Designing a nanobody against a Bradyrhizobium DUF1330 protein

A methionine on one of the target's helices stood out at this binding site, with residues from all three of the nanobody's binding loops gathered around it. The target was a DUF1330 domain-containing protein from Bradyrhizobium, and the sequence used may represent just one domain of it. Every structure and every effect on binding described here was computed by prediction, and none was measured.

Target sequence: MKILYQYVAPKVGAKIRLIEGTAFVPATPFQPATERRAFAVTLDIPGEYATFERYHDVEYAAGAFISTCEMFGDVMMRNQVVFVP

Starting nanobody: QVQLVESVGGLVQPGDSLRLSCAASGPNSRILVMAWFRQVPGKEREFVSHIKIAGKTYYADSVEGRFTISRDSAKRTVYLQMNTLAPEDTAAYYCAALRRPRYTTRSAEYYDSWGQGTLVTVSS

Folding the sequences together gives this model.
Amino acid sequence: MKILYQYVAPKVGAKIRLIEGTAFVPATPFQPATERRAFAVTLDIPGEYATFERYHDVEYAAGAFISTCEMFGDVMMRNQVVFVP
Amino acid sequence: QVQLVESVGGLVQPGDSLRLSCAASGPNSRILVMAWFRQVPGKEREFVSHIKIAGKTYYADSVEGRFTISRDSAKRTVYLQMNTLAPEDTAAYYCAALRRPRYTTRSAEYYDSWGQGTLVTVSS
């Protein structure tokens, strides 16, 4: 698993992450088992259960990351997103 | 799980105002977006307005300038002030809450919790 981007909301301390990994696709009678790139947007608010949503497409995942970050701020999210080492 | 309770709606005349409220209760959880939707029987739920956790608001074109969403975060209550009501505003109004990462906040299918709805009737 690889964290592509992270935003930390200053007031709440919420961490929003765009994550890349792999999803296992089980075999069917018509095709073998395989792995594919998968993405998730995670939201971790201190003191609460983490939530997330999964995506197969990086463009949709990036859109969801931006949309979720914007819920926490009034400013352009692109200027506040940092690449996590 | 969040529970949402809307105020009683009403029957009003064209041009009147009405204020709806929605109180959220439930266990330890943050609400990212509180929204109002409305529905006329036989049609899909229509986005009306929402307020995001940071306070930013958005309105459907049909209500912008007439409706105002606001929030009392100390009580986890959101309000919808509806001014200059017209017969086309007649609908069941639903409060909704969103708590997960989502691509969009304007589609009813993405909201996690719903109130029971309250009827607003604007006479013709």

Residues are numbered sequentially along each chain, without an antibody numbering scheme. The methionine was the target's M71, which formed a greasy patch with F72 and L43. The nanobody met this patch with L32 and V33 from CDR1, K52, I53 and A54 from CDR2, and L98 from CDR3. Further along CDR3, R100, P101, R102 and Y103 stretched across the target's strand residues T51 to E53 and its helical residues Y60 to T68. Each variant was made from the best design so far, called the template, and compared with it.

1. The first variant combined A54S in CDR2 with T104S in CDR3, and predicted binding improved greatly. Like the alanine before it, S54 lay against the target's F72 and made a backbone-to-backbone hydrogen bond with M71. Position 104 only grazed the target's S67, whether it held threonine or serine. Elsewhere, the nanobody's R99 lost a backbone hydrogen bond to the target's T51. These contacts did not explain the gain, and neither mutation could be credited alone. Both were carried forward in the new template.

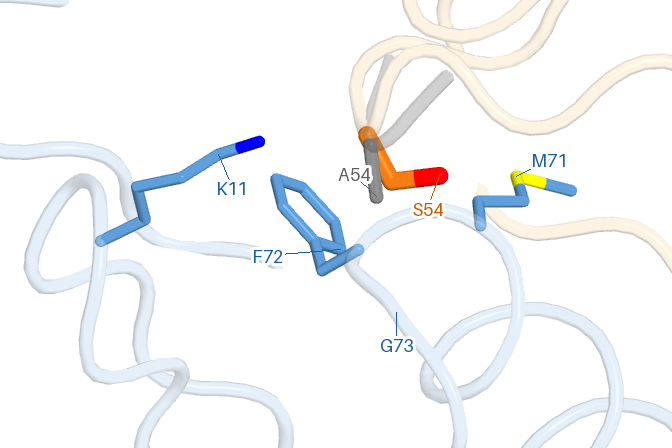
A54S beside the target's K11, M71, F72 and G73, with the old side chain in gray, the new one in orange and target residues in blue. Only one of the repeated predictions is pictured each time, with dashes for its possible hydrogen bonds; the text counts only contacts that most of the models share.

2. With S54R, predicted binding was sharply reduced. The arginine still touched the target's F72 and formed a hydrogen bond to its backbone, but the backbone bond to M71 disappeared, as did the contact between the nanobody's I53 and M71. It also brought a positive charge close to the target's K11. Repulsion and a shifted CDR2 probably outweighed the new bond, so the template kept its serine.

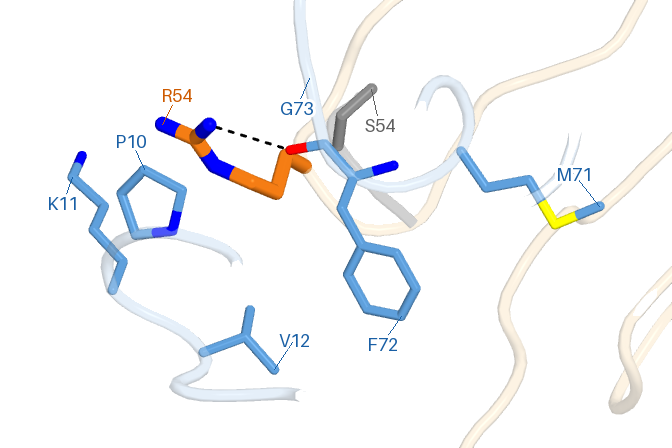
S54R and the target's P10, K11, V12, M71, F72 and G73.

3. Pairing L32W with Y103V reduced predicted binding severely, and the model could no longer place the nanobody with confidence. In the template, L32 nestled among the target's L43, M71 and F72, while Y103 covered Y60, G63 and A64. Tryptophan may have crowded the first spot, or valine may have been too short for the second. The pair could not distinguish these possibilities, and both mutations were dropped.

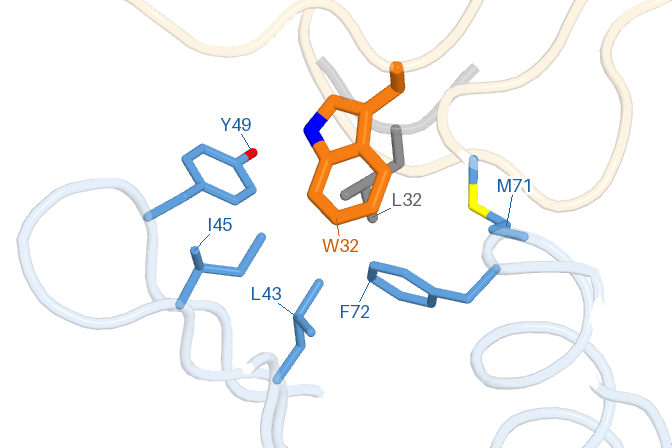
L32W among the target's L43, I45, Y49, M71 and F72.

4. S54T together with Y110W caused a large reduction in predicted binding and left no reliable model of the complex. Threonine added a methyl group right beside the backbone that had bonded to the target's M71. Tryptophan removed the hydroxyl of Y110, a CDR3 residue that had been hydrogen bonded to the target's Y60 in this template. Either change could have been responsible, and neither was kept.

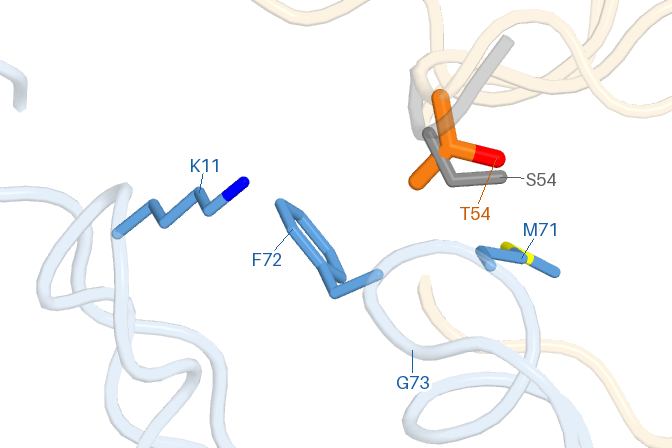
S54T next to the target's K11, M71, F72 and G73.

5. Predicted binding was reduced when R30N and R100L were introduced together. Both arginines had formed salt bridges with target glutamates, R30 with E48 and R100 with E53, and R100 had also bonded to the backbone of the target's F52. Their neutral replacements simply rested against the target, N30 on Y49 and L100 on T51. The nanobody's P101 shifted too, leaving the target's L43 and T51 for a contact with E53 and a backbone hydrogen bond to Y55. The lost charge pairing was a plausible cause, although its share at each position was unknown. The arginines stayed.

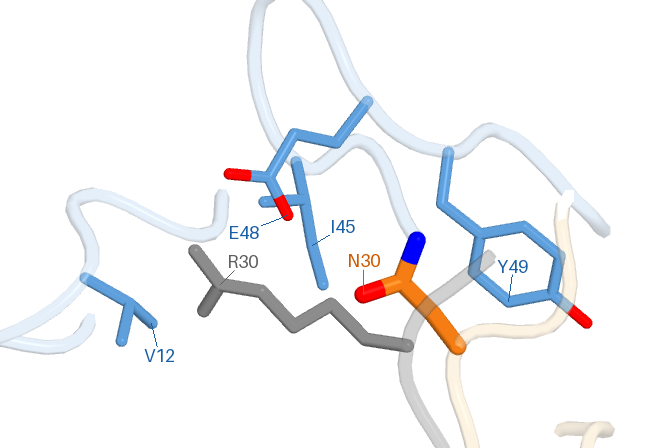
R30N with the target's V12, I45, E48 and Y49.

6. The next variant carried V33L and Y103L, and its predicted binding was heavily reduced. No dependable binding geometry emerged. V33 had sat directly against the target's M71, where a longer side chain might not have fitted. Leucine at 103 offered less reach than tyrosine toward the target's Y60, G63 and A64, and no polar tip. With the blame unresolved, the template stood.

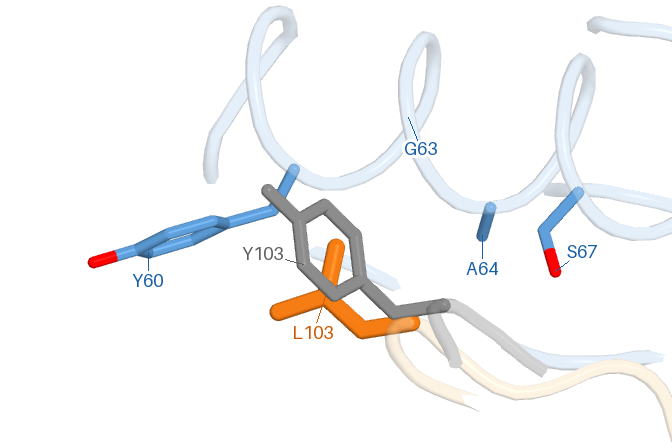
Y103L facing the target's Y60, G63, A64 and S67.

7. S104Y on its own reduced predicted binding. The serine had only brushed the target's S67, and the much larger tyrosine found no lasting contact at all. Meanwhile, the nanobody's L98 lost touch with the target's M71. This suggested that bulk at the edge of the interface could disturb another part of CDR3 while adding nothing itself. Serine was retained.

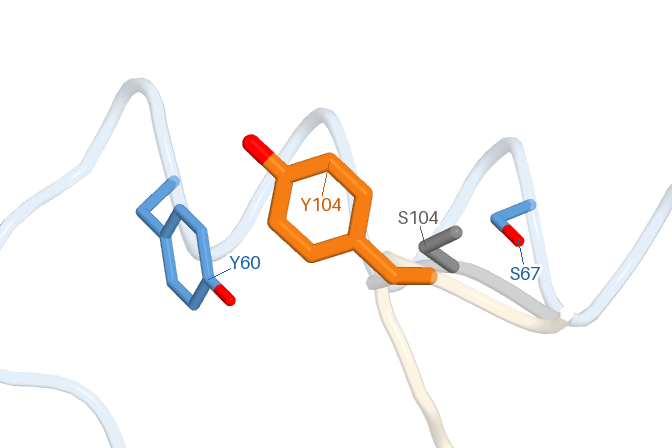
S104Y near the target's Y60 and S67.

8. Making R102Y reduced predicted binding drastically, to the point that the nanobody's position became uncertain. R102 had linked two parts of the site, forming a salt bridge with E53 on a target strand while its backbone bonded to S67 and T68 on a helix. Tyrosine could not supply the charge, and its rigid ring may also have displaced the loop. As a single mutation, this was direct evidence that the predictions depended on the side chain at 102, which remained arginine.

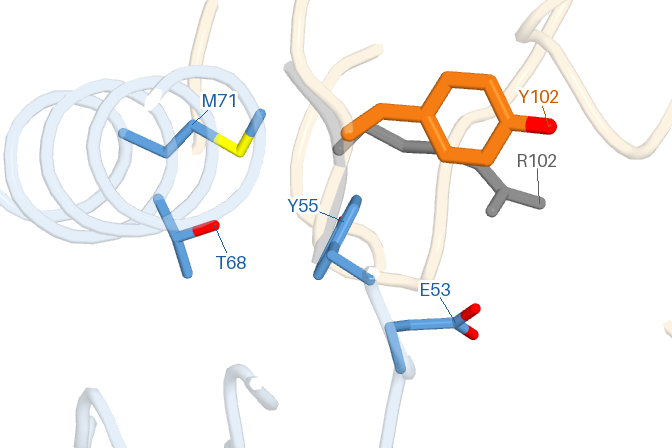
R102Y amid the target's E53, Y55, T68 and M71.

9. L32F brought a steep reduction in predicted binding, again without a trustworthy placement of the nanobody. Phenylalanine is hydrophobic, as were the target's L43, M71 and F72 around the original leucine, so the trouble was more likely one of shape. A broad, flat ring probably did not fit that space. This would also be consistent with the tryptophan variant in paragraph 3. The mutation was discarded.

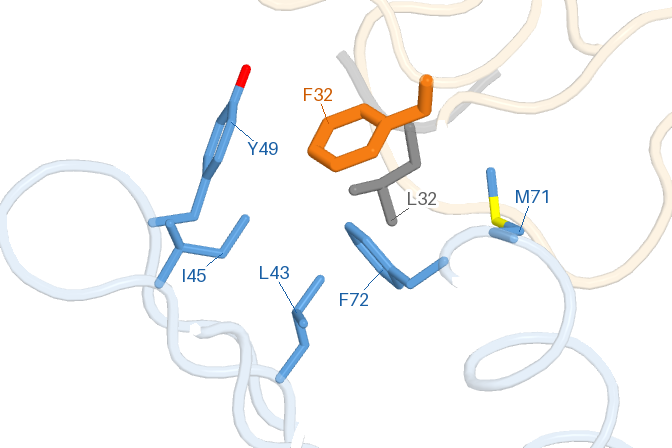
L32F within reach of the target's L43, I45, Y49, M71 and F72.

10. For K52L in CDR2, predicted binding was reduced. Lysine and leucine both leaned on the target's M71, and no other contacts changed, so the contacts offered no explanation. The lysine's flexibility, or its charge in the neighborhood of the target's E70, might have helped, though no salt bridge was seen. The template kept K52.

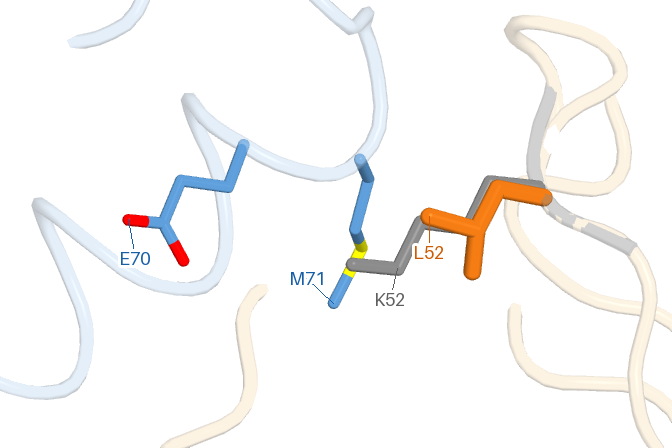
K52L alongside the target's E70 and M71.

11. L32I improved predicted binding. Isoleucine preserved the leucine's contacts with the target's L43, M71 and F72 and also reached I45. Around it, the nanobody's N28 came to rest on the target's E48, and its I53 gave up M71 and gained V12. R30 of the nanobody lost its salt bridge with E48, so that bridge was apparently dispensable. Isoleucine is the same size as leucine but branches closer to the backbone, which seemed to suit this hollow better. This variant became the template.

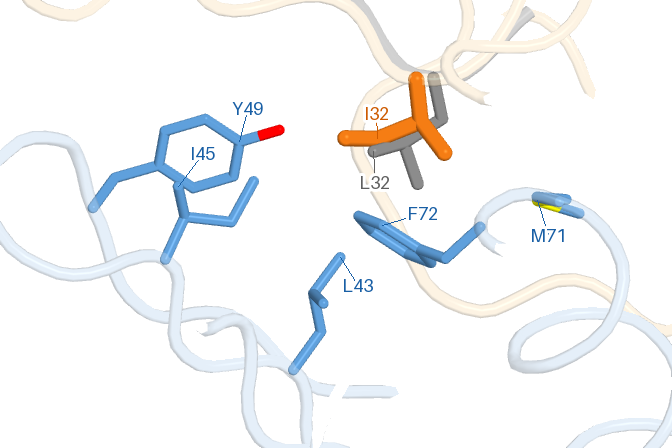
L32I surrounded by the target's L43, I45, Y49, M71 and F72.

12. Y103R left predicted binding essentially unchanged. The arginine kept the backbone hydrogen bond to the target's S67 and the contacts with Y60 and A64. It exchanged G63 for Y55 and added a hydrogen bond to the backbone of Y60. Elsewhere, the nanobody's R76 formed a salt bridge with the target's E48, while its I32 slipped away from I45. An aromatic ring was evidently not required at 103, perhaps because arginine also offers a long side chain with a flat, polar end. With no clear gain, tyrosine stayed.

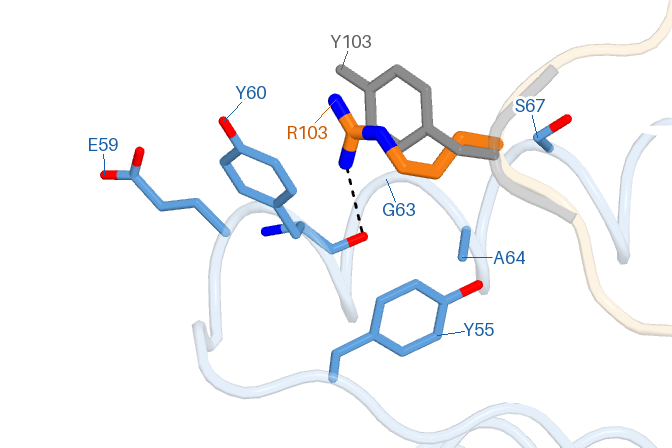
Y103R with the target's Y55, E59, Y60, G63, A64 and S67.

13. K52L was then tried on the template containing I32, where it reduced predicted binding. Leucine again maintained the contact with the target's M71. This time CDR1 loosened: N28 left the target's E48, R30 lost a backbone hydrogen bond to Y49, and I32 left I45. In CDR3, R99 gained a backbone bond to the target's T51 and P101 touched T42, but these evidently did not compensate. Lysine had now been preferred in two backgrounds and was kept.

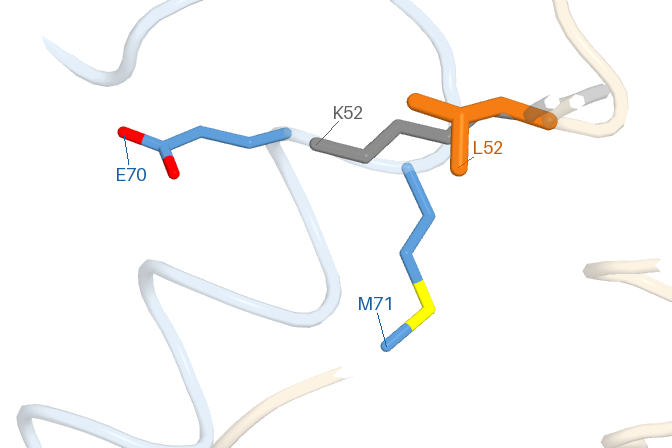
K52L beside the target's E70 and M71.

14. Combining R30L with R99F reduced predicted binding. R30 had lain along the target's I45 and E48 with its backbone bonded to Y49, whereas L30 touched Y49 and F72 without that bond. F99 kept its own backbone bond to the target's Y49 but no longer nestled against it as the arginine had. The contacts of the nanobody's N28 with E48, and of its I32 with I45, also vanished. Greasier side chains seemed to have unsettled this edge of the site, though their effects could not be separated. Neither was adopted.

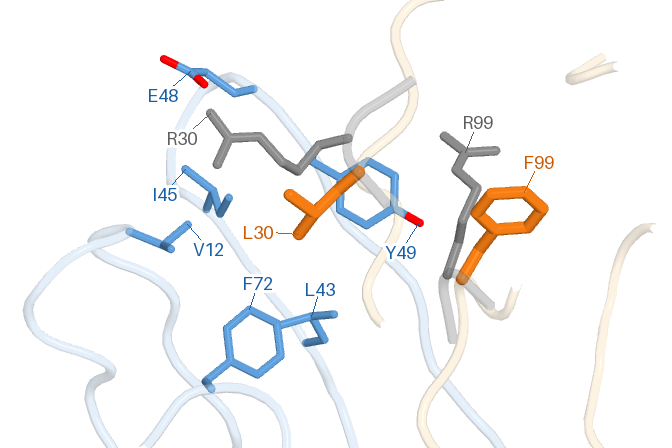
R30L and R99F with the target's V12, L43, I45, E48, Y49 and F72.

15. A variant with L98V and Y103W showed greatly reduced predicted binding, and the model found no convincing arrangement for it. Valine shortened a side chain that had reached the target's M71. Tryptophan put a wider ring system where tyrosine had lain over the target's Y60, G63 and A64. Since arginine was tolerated at 103, length alone was an unlikely problem, but width or the change at 98 could have been. The template was left as it was.

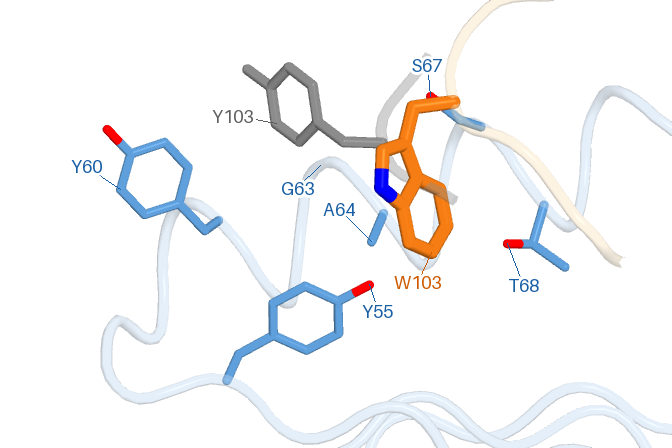
Y103W opposite the target's Y55, Y60, G63, A64, S67 and T68.

16. With I32A and R100W together, predicted binding was reduced by a wide margin and the docking became unreliable. Alanine removed most of the side chain that had filled the space between the target's L43, I45, M71 and F72. Tryptophan replaced an arginine that had touched the target's T51, bonded to the backbone of F52 and paired with E53. Either loss might have been enough, and both mutations were set aside.

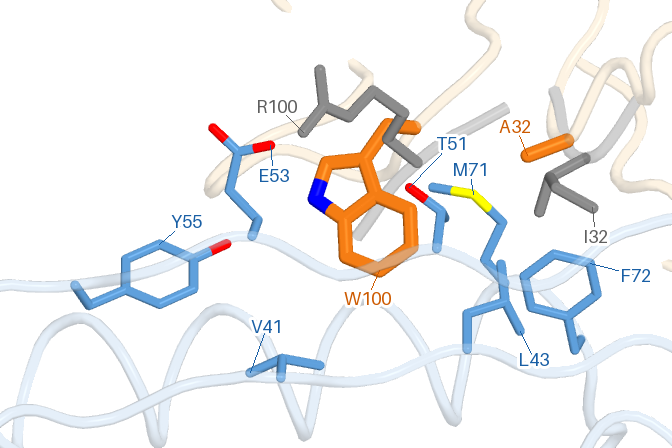
R100W and I32A with the target's V41, L43, T51, E53, Y55, M71 and F72.

17. K52W reduced predicted binding substantially. The tryptophan touched the target's E70 as well as M71, but contacts were lost in every loop: the nanobody's I32 left the target's I45, I53 left V12, and P101 left T51. The large ring may have nudged the whole nanobody out of position. Along with the leucine variants, this suggested that a more hydrophobic residue at 52 was no advantage, despite the neighboring methionine. Lysine remained.

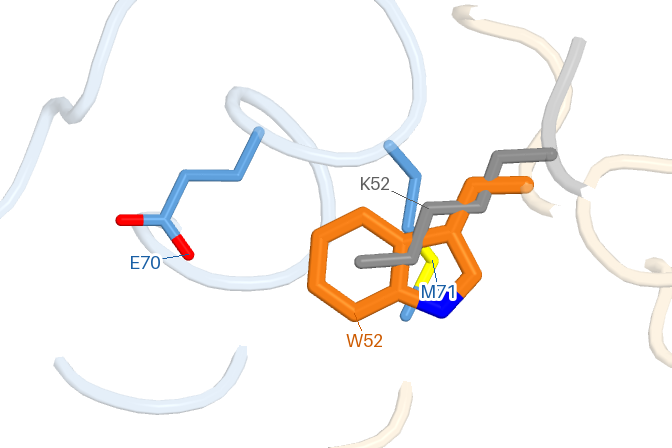
K52W against the target's E70 and M71.

18. Introducing R99T with R102P led to a major reduction in predicted binding, with no well-defined complex. R99 had rested on the target's Y49 and bonded to it through the backbone. Proline at 102 removed the charge that paired with the target's E53, and it lacks a backbone NH at a position whose main chain had bonded to S67 and T68. The result agreed with the sensitivity exposed by R102Y, although R99T may have contributed. Neither mutation was carried forward.

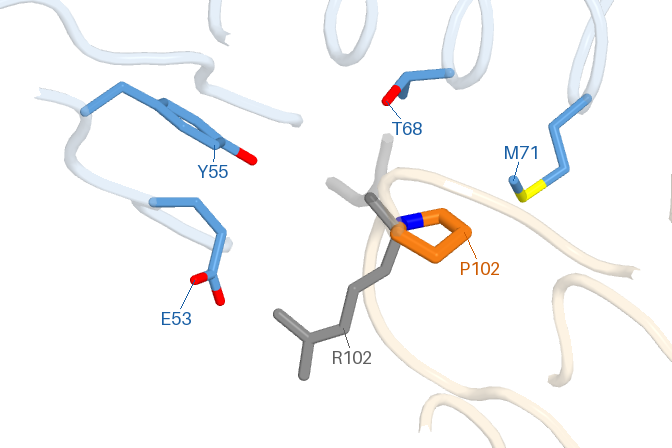
R102P near the target's E53, Y55, T68 and M71.

The best design overall was variant 11, carrying L32I, A54S and T104S. Its predicted binding was greatly improved over the starting nanobody, although the modelled interface was only moderately confident.

Final nanobody: QVQLVESVGGLVQPGDSLRLSCAASGPNSRIIVMAWFRQVPGKEREFVSHIKISGKTYYADSVEGRFTISRDSAKRTVYLQMNTLAPEDTAAYYCAALRRPRYSTRSAEYYDSWGQGTLVTVSS

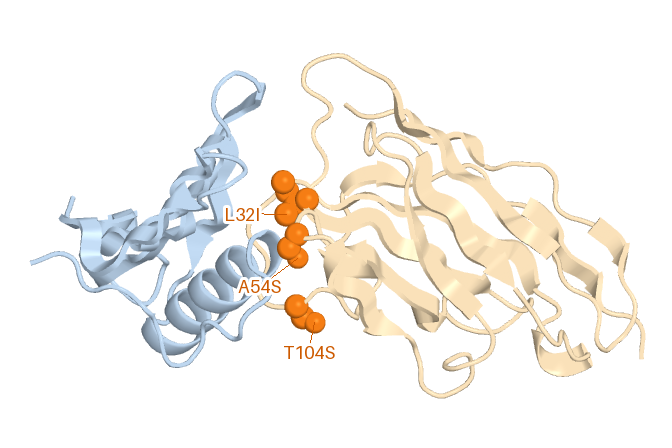
The whole final complex, with the target in pale blue, the nanobody in pale orange and the side chains that differ from the start as orange spheres.

For this target, the predictions favored a close fit around M71 and F72. Nanobody position 32 did best with a medium-sized, branched aliphatic side chain, isoleucine ahead of leucine, with V33, I53 and L98 completing the hydrophobic cover. Lysine was preferred at 52. A small residue suited 54, where the backbone bonded to the target's M71, and another suited 104, though the benefit of the two serines was only seen jointly.

In CDR3, the predictions favored arginine at 102 facing the target's E53, with weaker evidence from paired mutations for keeping R100, R99 and CDR1's R30. The nanobody's P101 made broad contact across the strands and helix but was never varied. Position 103 accepted either tyrosine or arginine against the target's Y60 and A64. The changes to avoid, by these predictions, were aromatic rings at 32, 52, 102 and 104, leucine at 52, and a long, positively charged side chain at 54 near the target's K11.